Q: An arginine on one helix of the target, an HTH hxlR-type domain-containing protein, is surrounded by side chains from an 86-residue minibinder. How are mutations to that binder judged, starting from these sequences?

Target: MDKSICPRFEKAMGLMSQRWTGLIIYQLLTGPQRFCSIESAIGVSGRVLSERLKDLENEGIVKREVFPETPVRIEYSLTKKGISLEPLMREMERWSQDWLEA

Starting binder: SKLSKEEKKELEKLMKEAMEALEENLPKYDEADKKMDESDKAAGLGNIDDYPNDDLPVWIEFKKIYKKYNAIMFRLFRLMMLYAQS

Computed backbone of the complex, before any changes:
């Protein structure tokens, strides 16, 4: 990739720069979770989490599944596209440990 | 590398400035988020995954703060990627 930033890469940077995106993806790497579990784990308000999850669904990174149980069970999980971001998240973590102060 | 020593130093300066701006704006983000969460819970909207209507004053103010924060974060991320290519 040359010096110019291609549109696809710029779109990816825009997505990954939104607060909580990385933490939500990281949280879901361990498997499907309910909304309140994600909210508790990362410490974000429900309204912000809801907005982030909708954005991630629209990008095809997260899926929301409704299971016809009594009561209904709703789970969020990573798609194949979402799981493919794990190496990126780990590289960012490594870079931050090398270059940024706690 | 594709960057001169002068360009690398300029990028380091800009990255530091962006990080300082994030540090300044993060507490404002967290305060707005907390006010919004308290408002939602008072309205009986705690622990739901689909929230109504985004014209609440606290939500409108949150979106202004969020937009500013994300723009700075996007700038920082872009600077980091340019620096890493060098």
């Amino acid at each position: 990739m040359d010096k110019s930033i291609c549109p696809r890469f710029e779109k990816a940077m825009g997505l990954m720069s939104q607060r909580w995106t990385g933490l939500i993806i990281y949280q879901l790497l361990t498997g499907p979770q309910r909304f309140c579990s994600i909210e508790s784990a990362i410490g974000v308000s429900g309204r912000v989490l809801s907005e982030r999850l909708k954005d991630l669904e629209n990008e095809g990174i997260v899926k929301r599944e409704v299971f016809p149980e009594t009561p209904v069970r709703i789970e969020y999980s990573l798609t194949k596209k979402g799981i493919s971001l794990e190496p990126l998240m780990r590289e960012m973590e490594r870079w931050s440990q090398d270059w940024l102060e706690a | 590398s594709k960057l001169s020593k002068e360009e690398k130093k300029e990028l380091e300066k800009l990255m530091k400035e962006a990080m300082e701006a994030l540090e300044e704006n993060l507490p404002k983000y967290d305060e707005a988020d907390k006010k919004m969460d308290e408002s939602d819970k008072a309205a009986g909207l705690g622990n739901i995954d689909d929230y109504p209507n985004d014209d609440l004053p606290v939500w409108i103010e949150f979106k202004k703060i969020y937009k500013k924060y994300n723009a700075i974060m996007f700038r920082l991320f872009r600077l980091m990627m340019l620096y890493a290519q060098s």

A: Every complex is a computed model, so structures and binding outcomes alike are predictions, not measurements. The binder meets that arginine, Arg47, with two helices and their connecting loop. Each step mutates the incumbent, the best design so far, and is compared with it.

Q: What comes of methionine 36 to tyrosine with aspartate 49 to phenylalanine?

A: Met36, in the first helix, rests against target Arg47. Loop residue Asp49 touches target Phe35, pairs with Arg64, and hydrogen-bonds to Tyr76 and Ser50. Predicted binding is far weaker, so the start stays. The binder cannot be placed reliably; one or both rings may be too bulky.

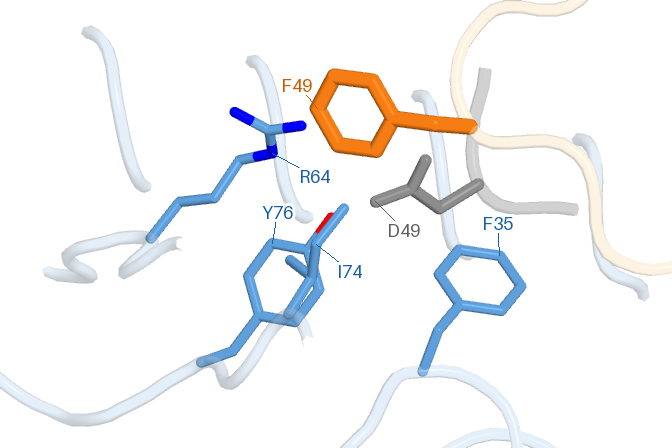
Binder aspartate 49 to phenylalanine, old side chain gray and new orange, with target Phe35, Arg64, Ile74 and Tyr76 in blue. Only one of the repeated predictions is pictured each time, with dashes for its possible hydrogen bonds; the text goes by what most predictions agree on, which may be fewer bonds.

Q: And aspartate 33 to glutamate?

A: Asp33, in the first helix, hydrogen-bonds to the side chain and backbone of target Ser45. Computed binding goes up, making this the incumbent. Glu33 keeps those bonds, adds one to target Trp20 and touches Val48. The extra methylene probably lets the carboxylate reach the tryptophan's ring NH.

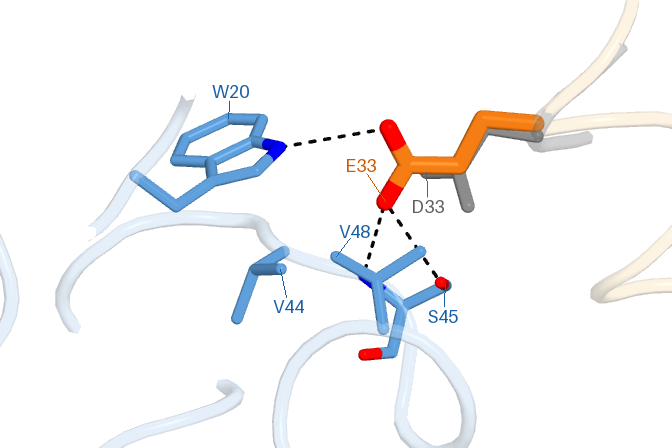
Binder aspartate 33 to glutamate, with target Trp20, Val44, Ser45 and Val48.

Q: What about aspartate 40 to glutamate?

A: Asp40, further along that helix, forms a salt bridge with target Arg47. The variant scores level with the incumbent and is set aside. Glu40 keeps the bridge and adds packing, suggesting that the flexible arginine accommodates either length.

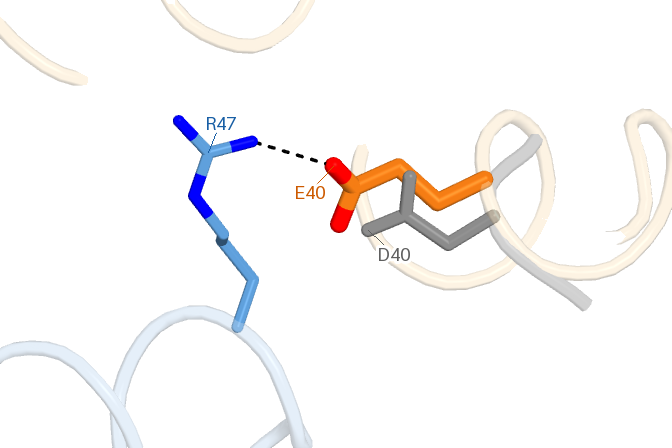
Binder aspartate 40 to glutamate, beside target Arg47.

Q: How does tyrosine 29 to glycine fare with phenylalanine 74 to aspartate?

A: Tyr29 lies against target Arg19, while Phe74, in the second helix, covers target Glu10, Met13, Gly14 and Ser17. The pair is expected to hurt and is dropped. Gly29 has no lasting contact, and Asp74 only grazes Met13 and Ser17. Lost aromatic packing or a helix loosened by glycine could be responsible.

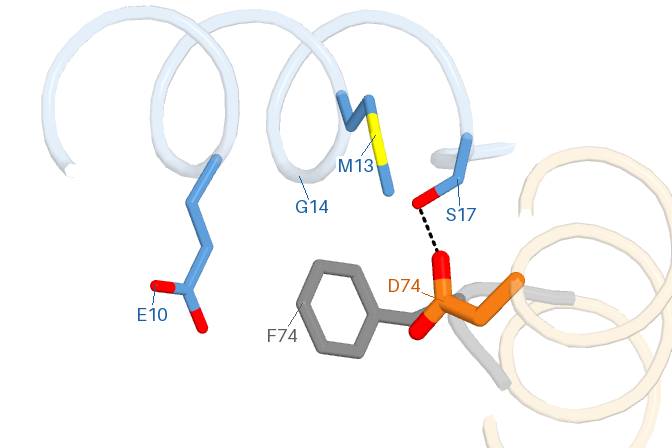
Binder phenylalanine 74 to aspartate, with target Glu10, Met13, Gly14 and Ser17.

Q: And glutamate 33 to leucine with phenylalanine 77 to tyrosine?

A: Glu33 bonds to target Trp20 and Ser45, and second-helix Phe77 touches target Met13. This step scores far below the incumbent. Leu33 still touches Ser45 and Val48 but loses the hydrogen bonds, while Tyr77 shifts to target Ser17. The missing bonds are a plausible cause, though the tyrosine may share the blame.

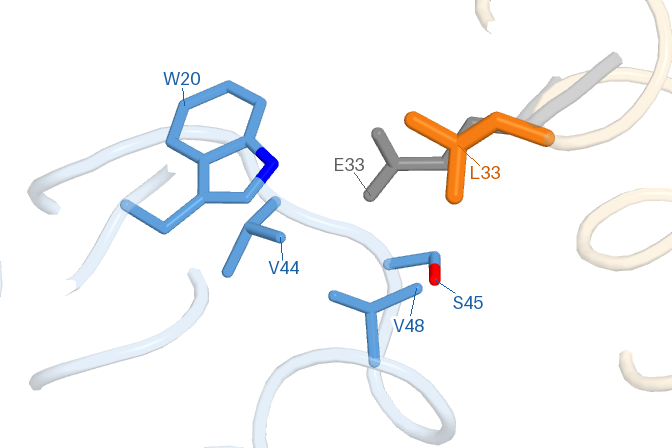
Binder glutamate 33 to leucine, with target Trp20, Val44, Ser45 and Val48.

Q: What does leucine 82 to isoleucine do?

A: Leu82, late in the second helix, touches target Met1. Predicted binding is essentially unchanged, so leucine stays. Ile82 also reaches target Ile5, but the two similar hydrophobic side chains seem interchangeable here.

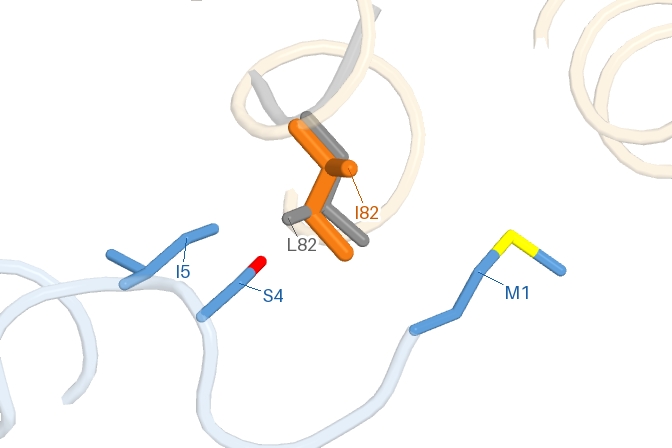
Binder leucine 82 to isoleucine, near target Met1, Ser4 and Ile5.

Q: And methionine 73 to serine?

A: Met73, in the second helix, leans on target Ser17. Computed binding holds steady, and the incumbent remains. Ser73 keeps the contact and hydrogen-bonds to that residue's backbone, perhaps offsetting its smaller surface.

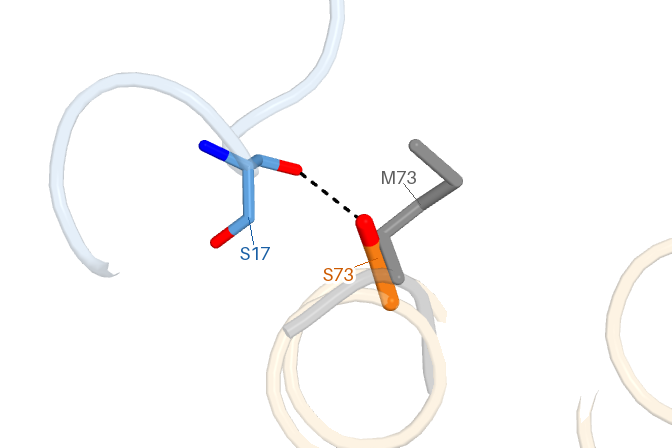
Binder methionine 73 to serine, beside target Ser17.

Q: What about aspartate 54 to alanine?

A: Asp54 forms a salt bridge from the loop to target Arg47. The mutation is expected neither to help nor to hurt, and is not kept. Ala54 hardly reaches the arginine, so this bridge appears dispensable, possibly because binder Asp40 already supplies a countercharge.

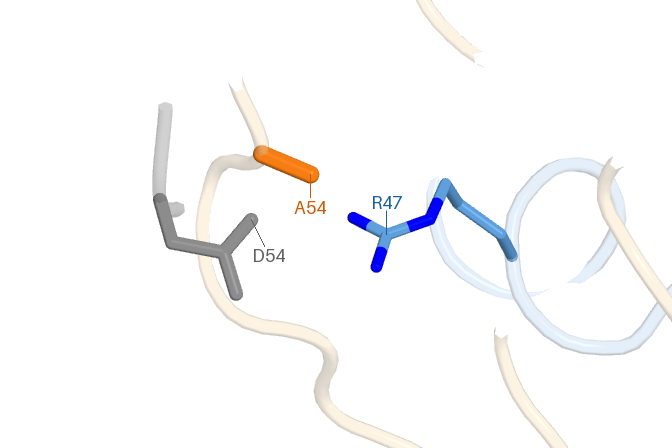
Binder aspartate 54 to alanine, beside target Arg47.

Q: How about methionine 36 to valine with aspartate 37 to arginine?

A: Met36 contacts target Arg47; Asp37 touches target Ser45 and sits near the like-charged Glu39. The pair scores about the same, leaving the incumbent in place. Val36 still meets Arg47, and Arg37 removes the repulsion and bonds to the backbone of target Gly43. Binder Asp54 loses its bridge, but the contacts do not clearly explain the tie.

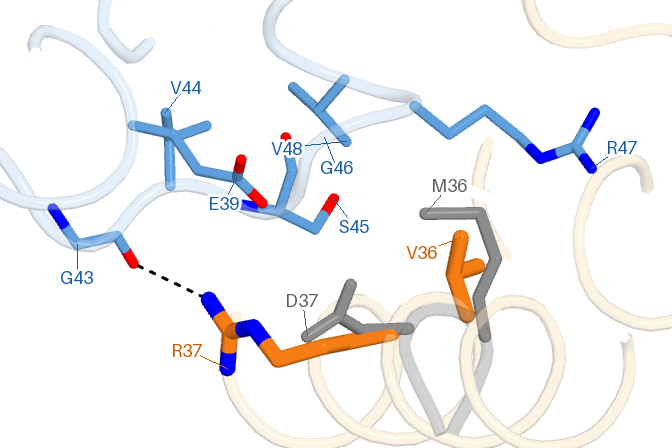
Binder methionine 36 to valine and aspartate 37 to arginine, with target Glu39, Gly43, Ser45 and Arg47.

Q: And leucine 56 to valine?

A: Leu56, in the loop, only brushes target Arg47. Predicted binding stays about where it is, so the mutation is dropped. Val56 makes no consistent contact, and there is probably little to lose here.

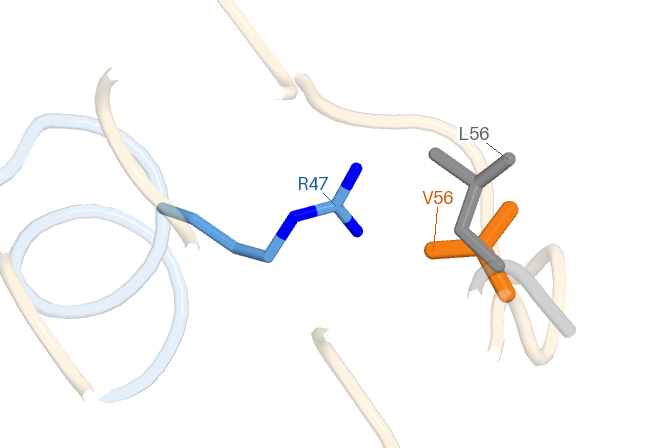
Binder leucine 56 to valine, near target Arg47.

Q: What follows from aspartate 40 to tryptophan with tyrosine 69 to alanine?

A: Asp40 pairs with target Arg47, and second-helix Tyr69 lies against target Arg19. Computed binding goes down sharply, and neither mutation is kept. No dependable arrangement of the complex emerges. Disturbing the partners of both arginines at once may be too costly, though either mutation could dominate.

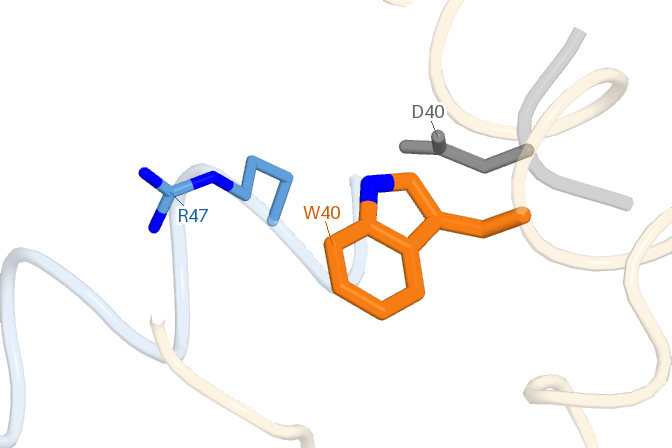
Binder aspartate 40 to tryptophan, beside target Arg47.

Q: And methionine 36 to aspartate with methionine 73 to leucine?

A: These methionines touch target Arg47 and Ser17, respectively. The variant is far inferior by the score and is discarded. Its placement is too uncertain to read contacts from. Since position 73 tolerates serine, suspicion falls on Asp36, a short, charged replacement for a nonpolar surface, but this step does not isolate it.

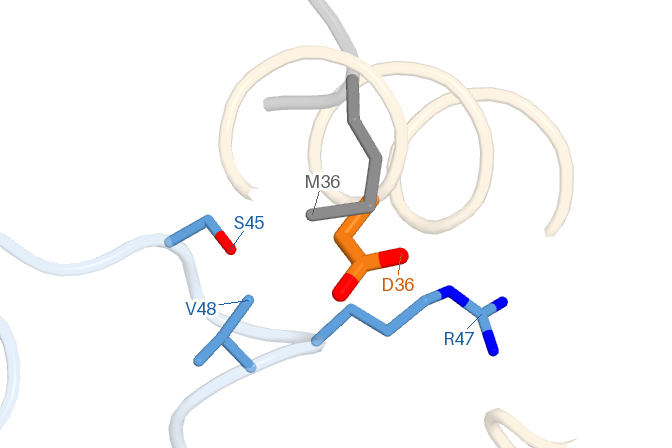
Binder methionine 36 to aspartate, with target Ser45, Arg47 and Val48.

Q: What does aspartate 49 to leucine do?

A: Asp49 engages target Phe35, Ser50, Arg64 and Tyr76. The result is a tie by the score, so aspartate stays. Leu49 gives up the Arg64 bridge and Tyr76 bond but retains the Phe35 contact and its own backbone's bond to Ser50. Nonpolar packing may compensate for the lost polar links.

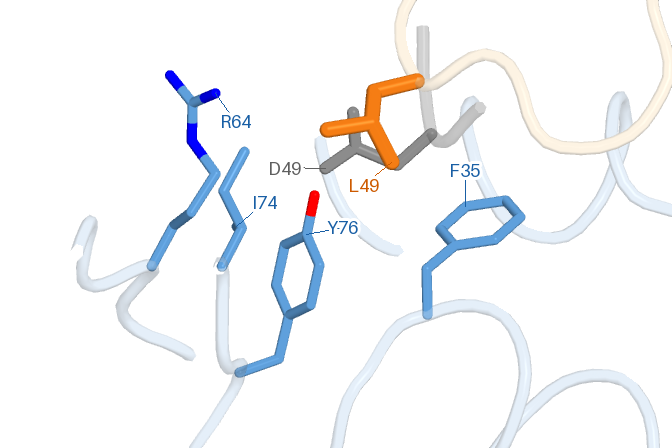
Binder aspartate 49 to leucine, with target Phe35, Arg64, Ile74 and Tyr76.

Q: How about methionine 36 to valine with methionine 81 to phenylalanine?

A: Met36 rests on target Arg47, and second-helix Met81 on target Phe9 and Met13. Predicted binding is stronger, and both mutations join Glu33 in the incumbent. Val36 keeps the arginine contact, while Phe81 meets target Ile5 and Phe9. A rigid ring plausibly suits that hydrophobic patch, but neither mutation appears alone, so the credit belongs to the pair.

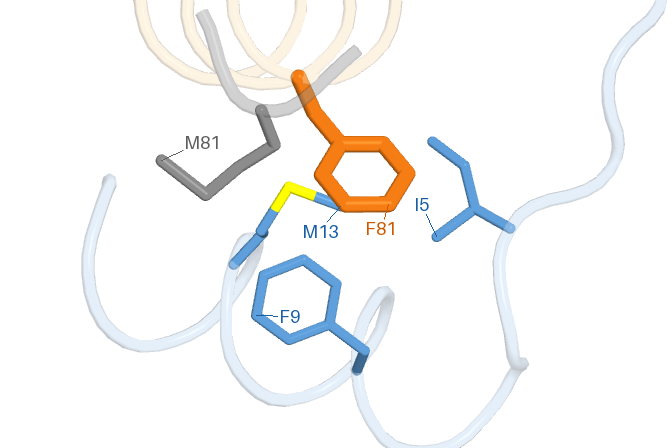
Binder methionine 81 to phenylalanine, with target Ile5, Phe9 and Met13.

Q: And tyrosine 66 to aspartate?

A: Tyr66, in the second helix, lies against target Arg52 and hydrogen-bonds to it. The mutation scores above the incumbent and is carried forward. Asp66 forms a salt bridge with Arg52, binder Tyr29 trades its bond to target Trp20 for one to Arg52, and binder Lys63 settles against target Glu51. The charge pairing probably outweighs placing Asp66 near the acidic Glu51.

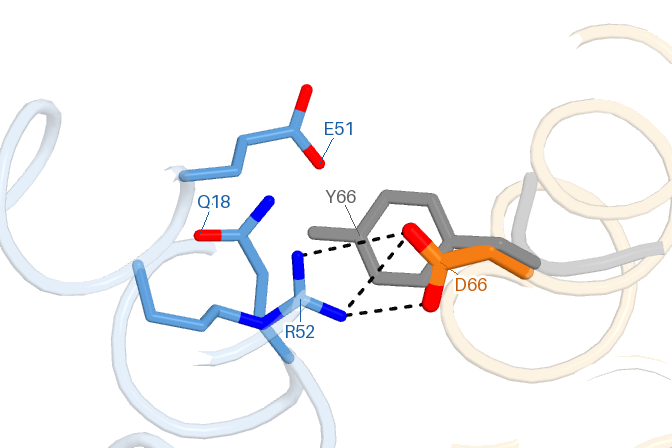
Binder tyrosine 66 to aspartate, with target Gln18, Glu51 and Arg52.

Q: What about lysine 63 to histidine?

A: Lys63, a helical turn away, forms a salt bridge with target Glu51. Computed binding barely moves, and lysine stays. His63 touches the same glutamate and hydrogen-bonds to it, apparently an adequate substitute.

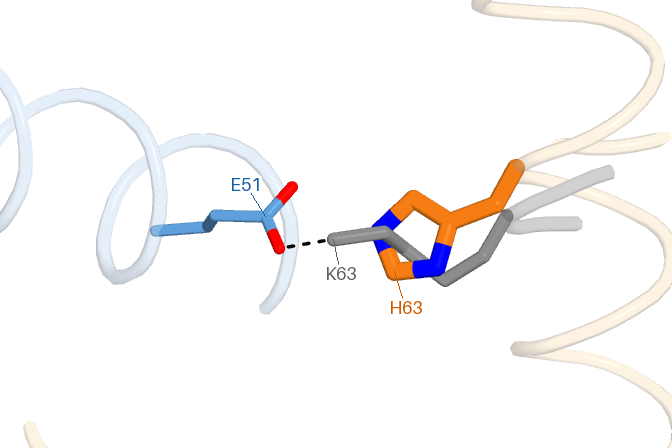
Binder lysine 63 to histidine, beside target Glu51.

Q: And aspartate 50 to glutamine with methionine 73 to tyrosine?

A: Loop residue Asp50 pairs with target Lys54, and Met73 touches target Ser17. Predicted binding is much the same, so neither is adopted. Gln50 loses the bridge and only skims target Ser50 and Arg64, while Tyr73 stays on Ser17. Both positions seem permissive, unless opposing effects cancel.

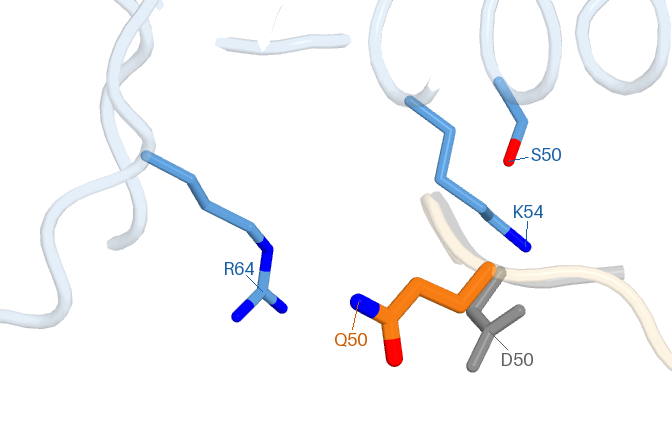
Binder aspartate 50 to glutamine, with target Ser50, Lys54 and Arg64.

Q: Which design stands highest overall?

A: The one carrying Glu33, Val36, Asp66 and Phe81. It scores far above the start, and its interface is predicted with confidence.

Final binder: SKLSKEEKKELEKLMKEAMEALEENLPKYDEAEKKVDESDKAAGLGNIDDYPNDDLPVWIEFKKIDKKYNAIMFRLFRLMFLYAQS

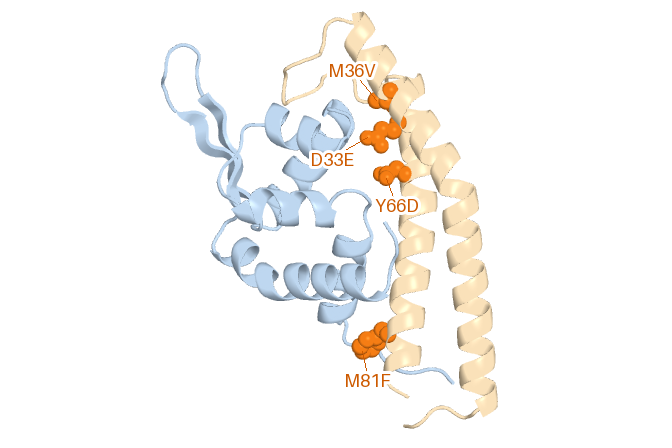
The final complex, target pale blue and binder pale orange, with side chains that differ from the start as orange spheres.

Q: What does this target want from a binder?

A: The predictions favor well-placed acids: glutamate at binder position 33, long enough to reach target Trp20 as well as Ser45, and aspartate at 66, opposite target Arg52. They also favor Phe81, on the target's Ile5 and Phe9, together with a compact, nonpolar Val36 against target Arg47.

In the model, binder Phe74 and Phe77 extend the hydrophobic cover, Tyr29 and Tyr69 flank target Arg19, and binder Asp40, Tyr51 and Trp59 surround target Arg47. Either acid serves at position 40, and the salt bridges from binder positions 49, 54 and 63 each appear dispensable.

The warnings all come from paired mutations, so individual blame is uncertain. The predictions disfavor combinations that strip the rings from 29 and 74, put leucine at 33 with tyrosine at 77, add rings at 36 and 49, pair tryptophan at 40 with alanine at 69, or pair aspartate at 36 with leucine at 73.